# Side-chain swaps in a minibinder against a bacterial dehydratase

The target is 3-hydroxyacyl-[acyl-carrier-protein] dehydratase from Bacteroidota, possibly a single domain of it: MSIAKDILPYIPQRPPFVMVQTLERSDDSGAATQFTVMEDNILVADGYLKEPGLVENIAQTAAARIGYICKQENKPVPVGFIGAVQQLKINRLPAVGEMLETSIHIKNQVFNATIVDGAITINGDVIASCEMRIFVAG

The starting binder has 68 residues: GLDIEAKAVYKEPSDEAIELFKKIFKRISRRIKNGEIELDEGIKQLIKAYQAVITSRTAEELAELLGI

Predicted starting complex, target first:
């Protein structure tokens, strides 16, 4: 059961730049989201969500975790950004109609940086993964 | 790996910034397809453009951030 069926309160991004839909899990070790690829998505071309959409899907999963924690503590949702993407592996691009199941695992938190491992699966098959460094302003 | 550096200021994007991003997306995608840039470089440019659009106030600001 999703812990948030509407992701928007937990992330600062707004349409058409939203690449996550529901928050499925959020805790001290990580988070998970779901996202169905829609034909009109701004990063879809030729029936597929392109590589930057996969990177943003992972990043916005990490942002949603931070946003969820902040909401529970009655703190404003912070502004964050991608500082680095490392070890990016993309096995295939998802087609329109496919649902991404994305998880991130917190590897380290140093100063204002959070380092995560992110992975995207479709029907149990990993389609993409990376290590990502997320910076939180202010 | 991909190294992306940007200061994000999240706001509702203007219609003009959205349209500029769509043009950038098509251009970079074409350059990747035609072998004019490597896939990793194209992804980096697209992520940079994506992050820039959510921080831009206007299409002019977006163009300046991307050097176009």
């Amino acid at each position: 059961m999703s812990i948030a069926k509407d992701i928007l309160p937990y992330i600062p991004q707004r349409p058409p730049f939203v690449m996550v839909q529901t928050l499925e899990r959020s805790d001290d070790s990580g988070a998970a989201t779901q996202f169905t690829v829609m034909e009109d998505n701004i990063l879809v071309a030729d029936g597929y969500l392109k590589e930057p959409g996969l990177v943003e899907n992972i990043a916005q999963t990490a942002a949603a975790r931070i946003g969820y924690i902040c909401k529970q503590e009655n703190k404003p949702v912070p502004v964050g950004f991608i500082g680095a993407v490392q070890q990016l592996k993309i096995n295939r691009l998802p087609a329109v109609g496919e649902m991404l199941e994305t998880s991130i695992h917190i590897k380290n938190q140093v100063f204002n940086a959070t380092i995560v491992d992110g992975a995207i699966t479709i029907n149990g098959d990993v389609i993409a993964s990376c290590e990502m460094r997320i910076f939180v302003a202010g | 790996g991909l190294d992306i550096e940007a200061k994000a200021v999240y706001k509702e994007p203007s219609d003009e910034a959205i349209e500029l991003f769509k043009k950038i997306f098509k251009r970079i995608s074409r350059r990747i397809k035609n072998g004019e840039i490597e896939l990793d470089e194209g992804i980096k440019q697209l992520i940079k453009a994506y992050q820039a659009v959510i921080t831009s106030r206007t299409a002019e600001e977006l163009a300046e951030l991307l050097g176009i």

The site includes target loops carrying F17, I42, L43 and K50, a helix carrying E51, P52, V55 and E56, and a strand from G80 to L88. The binder brings an N-terminal strand, a loop and two helices.

All structures and effects here come from computation, with nothing measured. Each design makes one mutation in the best binder so far, the incumbent, and is compared with it.

## Design 1: I to L at position 4

Does I to L at position 4 push affinity up or down?

Prediction: Neither, it seems.

Neither residue holds a steady target contact from this spot on the binder's strand. Binder Q51 picks up target F81, to no clear benefit, so the start remains the incumbent.

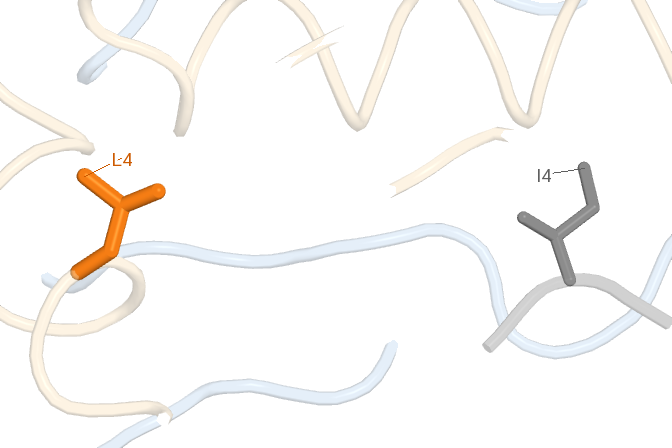
I to L at position 4, with the old binder overlaid on the new pose, the old side chain gray, the new orange, and no target residues (otherwise blue) near enough to draw. Dashes in these pictures mark polar contacts in a single prediction; the discussion ignores those that don't recur across predictions.

## Design 2: P to M at position 13

What does P to M at position 13 do to binding strength?

Prediction: Binding strength decreases.

Methionine still meets target F17 from the binder's loop, but the pose shifts and contacts with target A45 and M19 disappear. Proline's rigid ring may help hold the loop in shape.

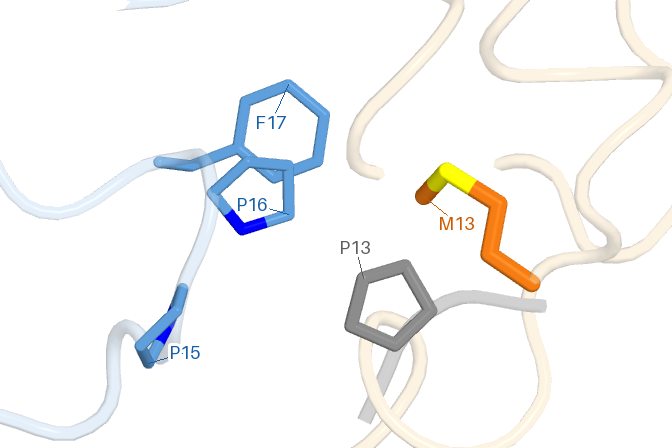
P to M at position 13, beside target P15, P16 and F17.

## Design 3: S to L at position 29

Does S to L at position 29 cost us any binding?

Prediction: No, it gains a great deal.

Serine, in the binder's first helix, has no steady partner, whereas leucine rests against target K50, probably along lysine's hydrocarbon stem. The pose also shifts: binder L2 and D3 form hydrogen bonds to the target backbone at Q87, and L2 at L88 too, while contacts with target A45 and Q60 go. The gain may reflect both the new packing and this strand pairing. This design becomes the incumbent.

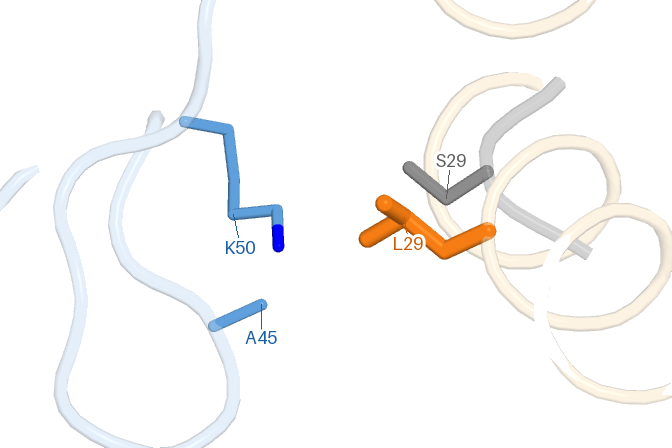
S to L at position 29, with target A45 and K50.

## Design 4: A to V at position 6

Does A to V at position 6 reduce binding?

Prediction: No, binding holds.

Alanine, on the binder's strand, only grazes target I82, G83 and A84. Valine settles against I82 and makes a backbone hydrogen bond with G83. The closer fit brings no clear advantage, and the incumbent keeps alanine.

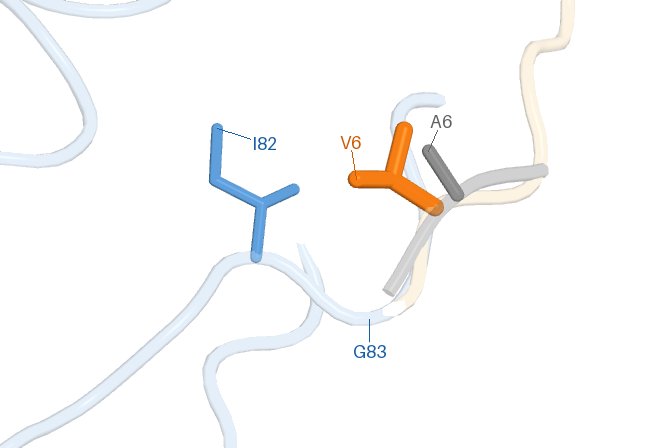
A to V at position 6, with target I82 and G83.

## Design 5: I to R at position 54

Which way does I to R at position 54 move affinity?

Prediction: Down, by a lot.

Isoleucine, in the binder's second helix, lies against target F17. Arginine instead reaches target Q13 and forms a salt bridge with E56. The charge pair apparently cannot make up for losing hydrophobic cover on the aromatic ring.

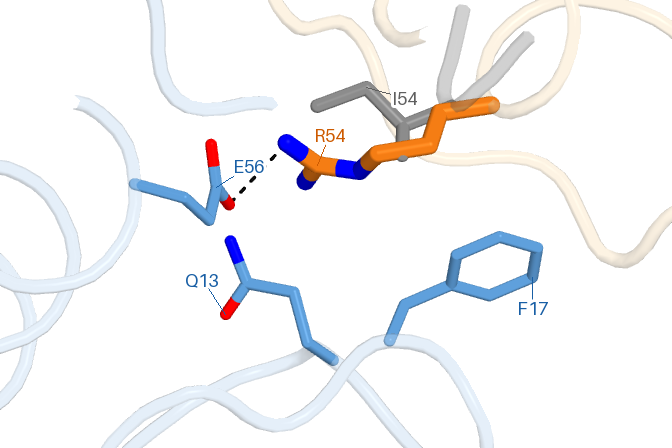
I to R at position 54, with target Q13, F17 and E56.

## Design 6: I to T at position 47

How does I to T at position 47 affect binding strength?

Prediction: It decreases sharply.

From the binder's second helix, isoleucine sits on target P52 and V55, while threonine only brushes P52. A smaller, more polar side chain probably leaves this nonpolar patch poorly filled.

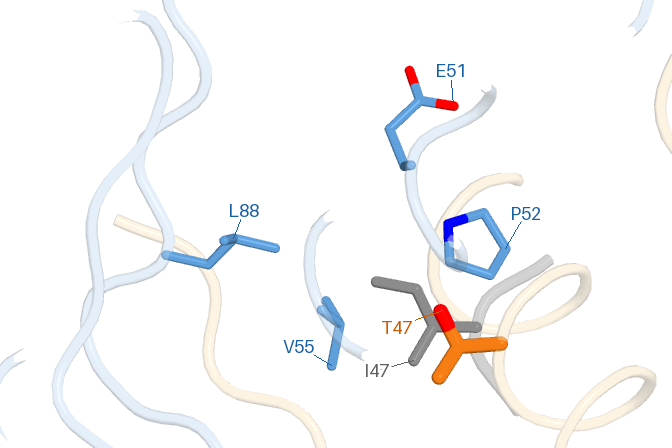
I to T at position 47, with target E51, P52, V55 and L88.

## Design 7: G to I at position 1

Is there a binding cost to G to I at position 1?

Prediction: Yes, a large one.

The binder's terminal glycine hardly meets target Q87 and L88, while isoleucine leans on target Q87 and K89. These contacts do not explain the loss.

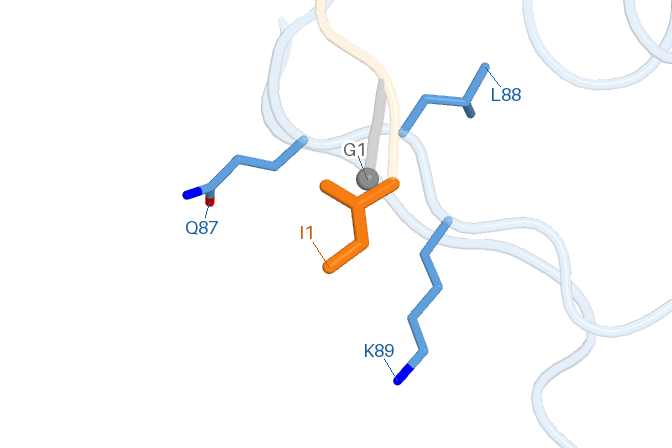
G to I at position 1, with target Q87, L88 and K89.

## Design 8: I to K at position 4

Does I to K at position 4 weaken binding?

Prediction: Yes, it does.

In the incumbent, binder I4 makes a backbone hydrogen bond with target V85. With lysine that bond goes, the pose shifts, and binder L2 and D3 lose their hydrogen bonds too. Isoleucine's preference for strand geometry may help keep this segment paired.

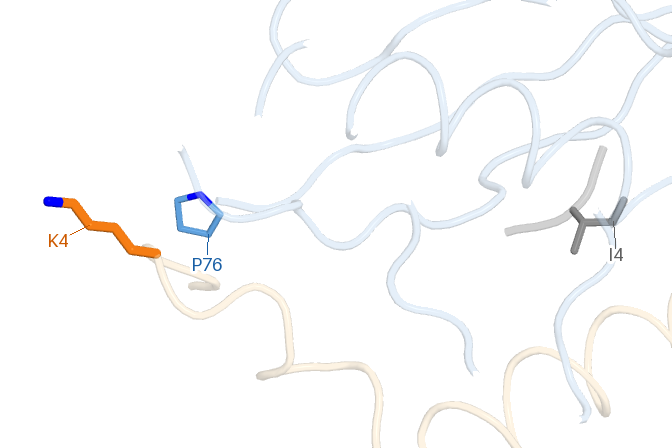
I to K at position 4, near target P76, with the old binder overlaid on the new pose.

## Design 9: L to Y at position 46

Does L to Y at position 46 send affinity up or down?

Prediction: Far down.

Leucine, in the binder's second helix, touches target P52. Tyrosine keeps that contact, adds target L43 and hydrogen-bonds to E56. However, the pose shifts and binder L2 and D3 lose their bonds to the target strand, suggesting that the larger ring fits only by displacing the binder.

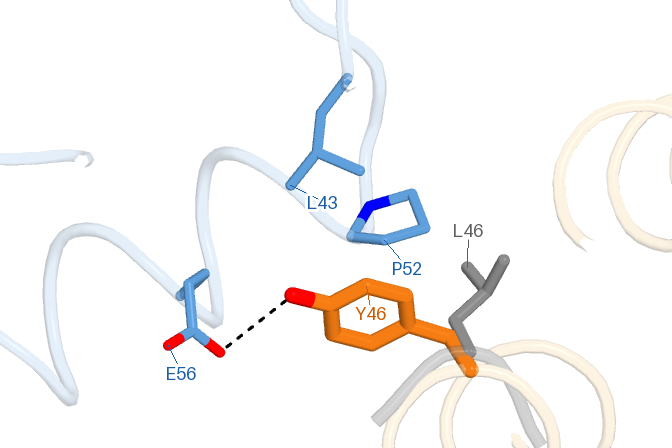
L to Y at position 46, near target L43, P52 and E56, with the old binder overlaid on the new pose.

## Design 10: K to W at position 7

What is the impact of K to W at position 7 on binding strength?

Prediction: It is essentially unaffected.

In the binder's loop, lysine contacts target F81 and tryptophan contacts target I82. Binder A8 gains a backbone hydrogen bond with F81 as binder V9 loses touch with it. The changes may cancel, and lysine stays.

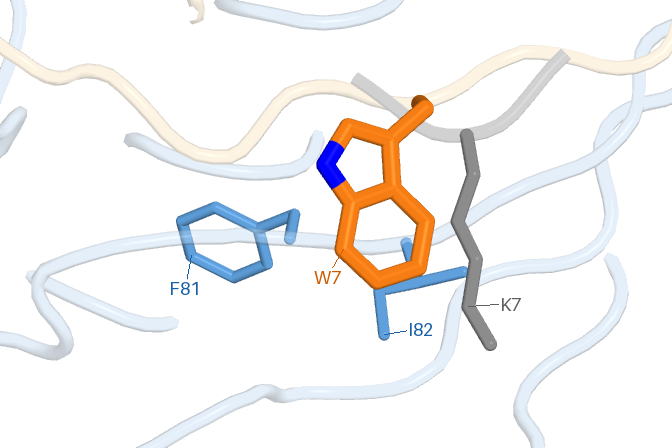
K to W at position 7, with target F81 and I82.

## Design 11: K to I at position 7

Do we give up any binding with K to I at position 7?

Prediction: No, binding holds.

Isoleucine meets target F81 just as lysine does, so the positive charge seems dispensable. The incumbent is unchanged.

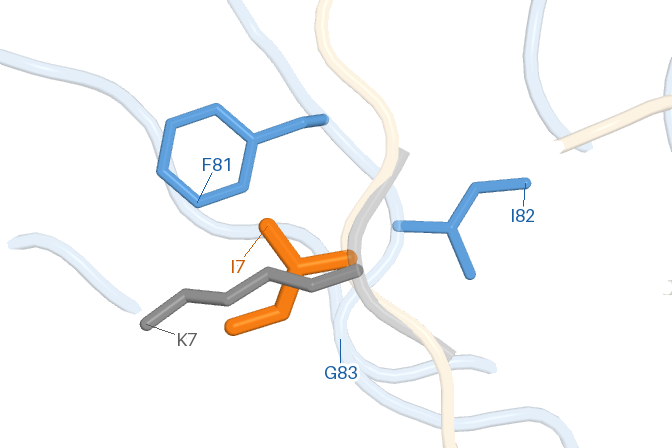
K to I at position 7, with target F81, I82 and G83.

## Design 12: I to V at position 54

Does I to V at position 54 lower binding?

Prediction: No, it stays about level.

Valine, unlike arginine, preserves the contact with target F17. A shorter side chain seems adequate if it still offers the ring a nonpolar surface. The incumbent keeps isoleucine.

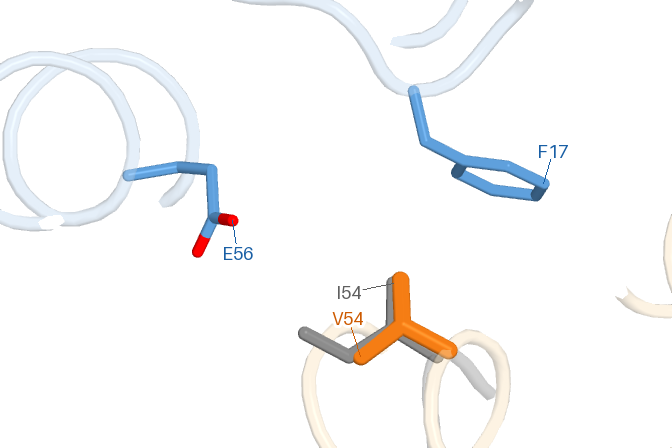
I to V at position 54, with target F17 and E56.

## Design 13: Q to F at position 51

Would you expect Q to F at position 51 to push affinity up or down?

Prediction: Up.

Glutamine, in the binder's second helix, only skims target V55 and I82. Phenylalanine presses against both and reaches target V85, plausibly filling a hydrophobic patch between the target's helix and strand. This design, carrying L29 and F51, becomes the incumbent.

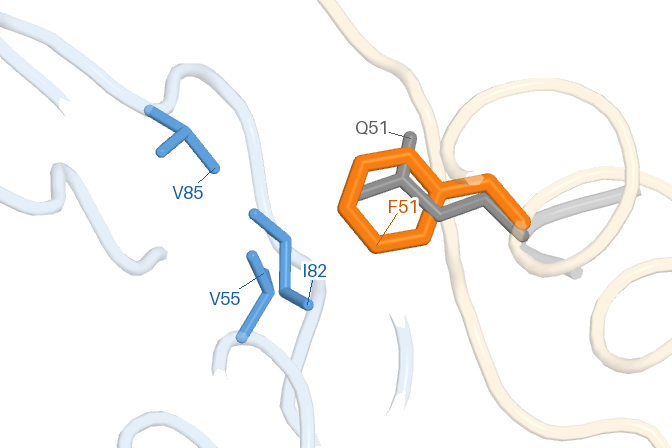
Q to F at position 51, with target V55, I82 and V85.

## Design 14: P to W at position 13

How does binding strength respond to P to W at position 13?

Prediction: It falls steeply.

Tryptophan retains proline's contact with target F17 and adds target P16, but binder Y10 comes away from F17. As with methionine, losing proline's constraint on the loop may outweigh anything a larger side chain offers.

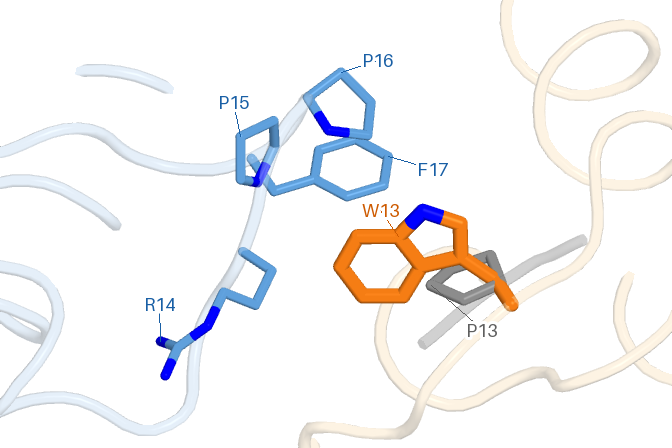
P to W at position 13, with target R14, P15, P16 and F17.

## Design 15: I to E at position 47

Does I to E at position 47 cost us anything in binding?

Prediction: Yes, much is lost.

Isoleucine contacts target E51, P52 and V55. Glutamate instead touches target I82 and puts its negative charge near target E56, while binder F51 loses V55. Repulsion may contribute, but the threonine result suggests that lost hydrophobic packing is damaging by itself.

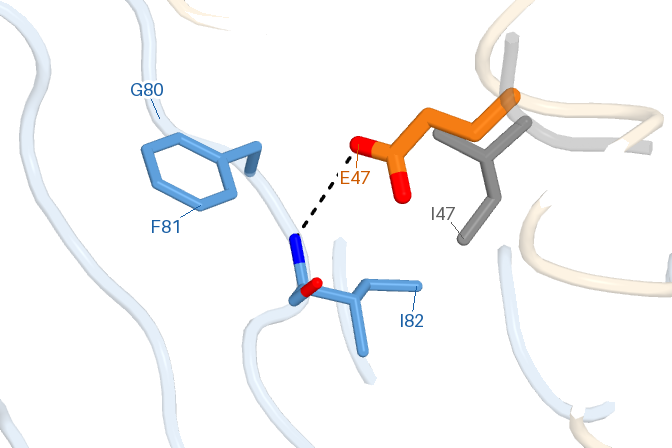
I to E at position 47, near target G80, F81 and I82, with the old binder overlaid on the new pose.

## Design 16: V to W at position 53

Does V to W at position 53 reduce binding?

Prediction: Yes, greatly.

Both residues meet target F17 from the binder's second helix, and tryptophan also reaches target I42. Meanwhile binder I18 loses target P16 and F17, and binder F21 loses I42. The bulky ring appears to crowd the first helix away from its partners.

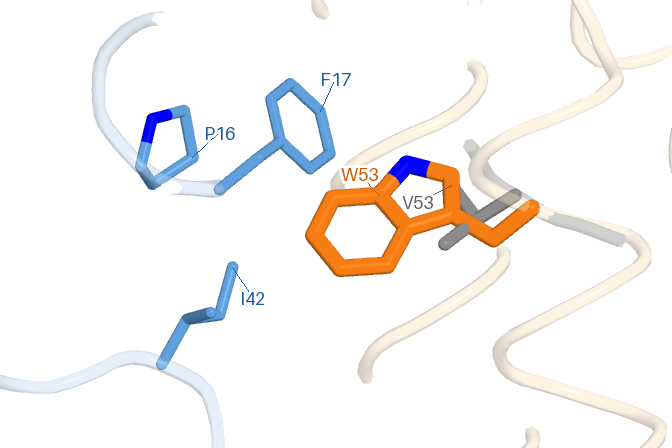
V to W at position 53, with target P16, F17 and I42.

## The final design: S to L at position 29 and Q to F at position 51

Design 13 is the best overall, with far stronger predicted binding than the start: GLDIEAKAVYKEPSDEAIELFKKIFKRILRRIKNGEIELDEGIKQLIKAYFAVITSRTAEELAELLGI

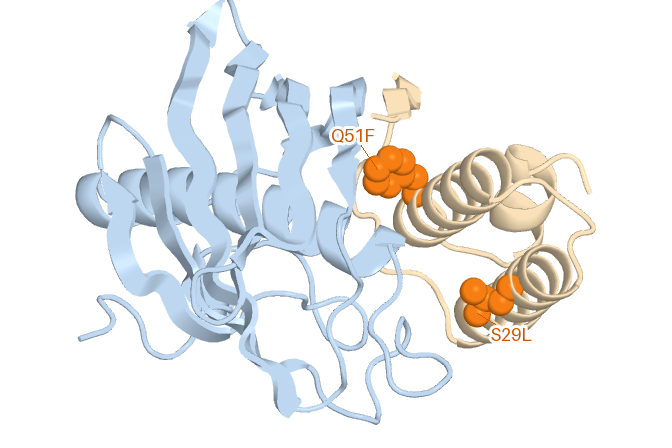
The final complex, with the target pale blue, the binder pale orange and the side chains that differ from the start as orange spheres.

## What this target wants from a binder

The predictions favor well-fitted hydrophobic side chains. Binder Y10, P13, I18, Y50, V53 and I54 surround target F17, while binder F21 and F25 cover target L43. Among the variants tried, position 13 does best with proline, 53 with valine, and 54 with isoleucine or valine.

Around the target's helix, the predictions favor binder L29 against K50, L46 and I47 against P52, and an aromatic F51 spanning V55, I82 and V85. They also favor keeping the binder's N-terminal strand paired with the target backbone. Binder position 6 accepts valine, and position 7 tolerates quite different side chains.

In the binder, the predictions argue against charge at positions 4, 47 and 54, a small polar residue at 47, large rings at 46 and 53, isoleucine at 1, and replacing P13. A new salt bridge or hydrogen bond can accompany weaker predicted binding when existing packing or strand pairing is lost.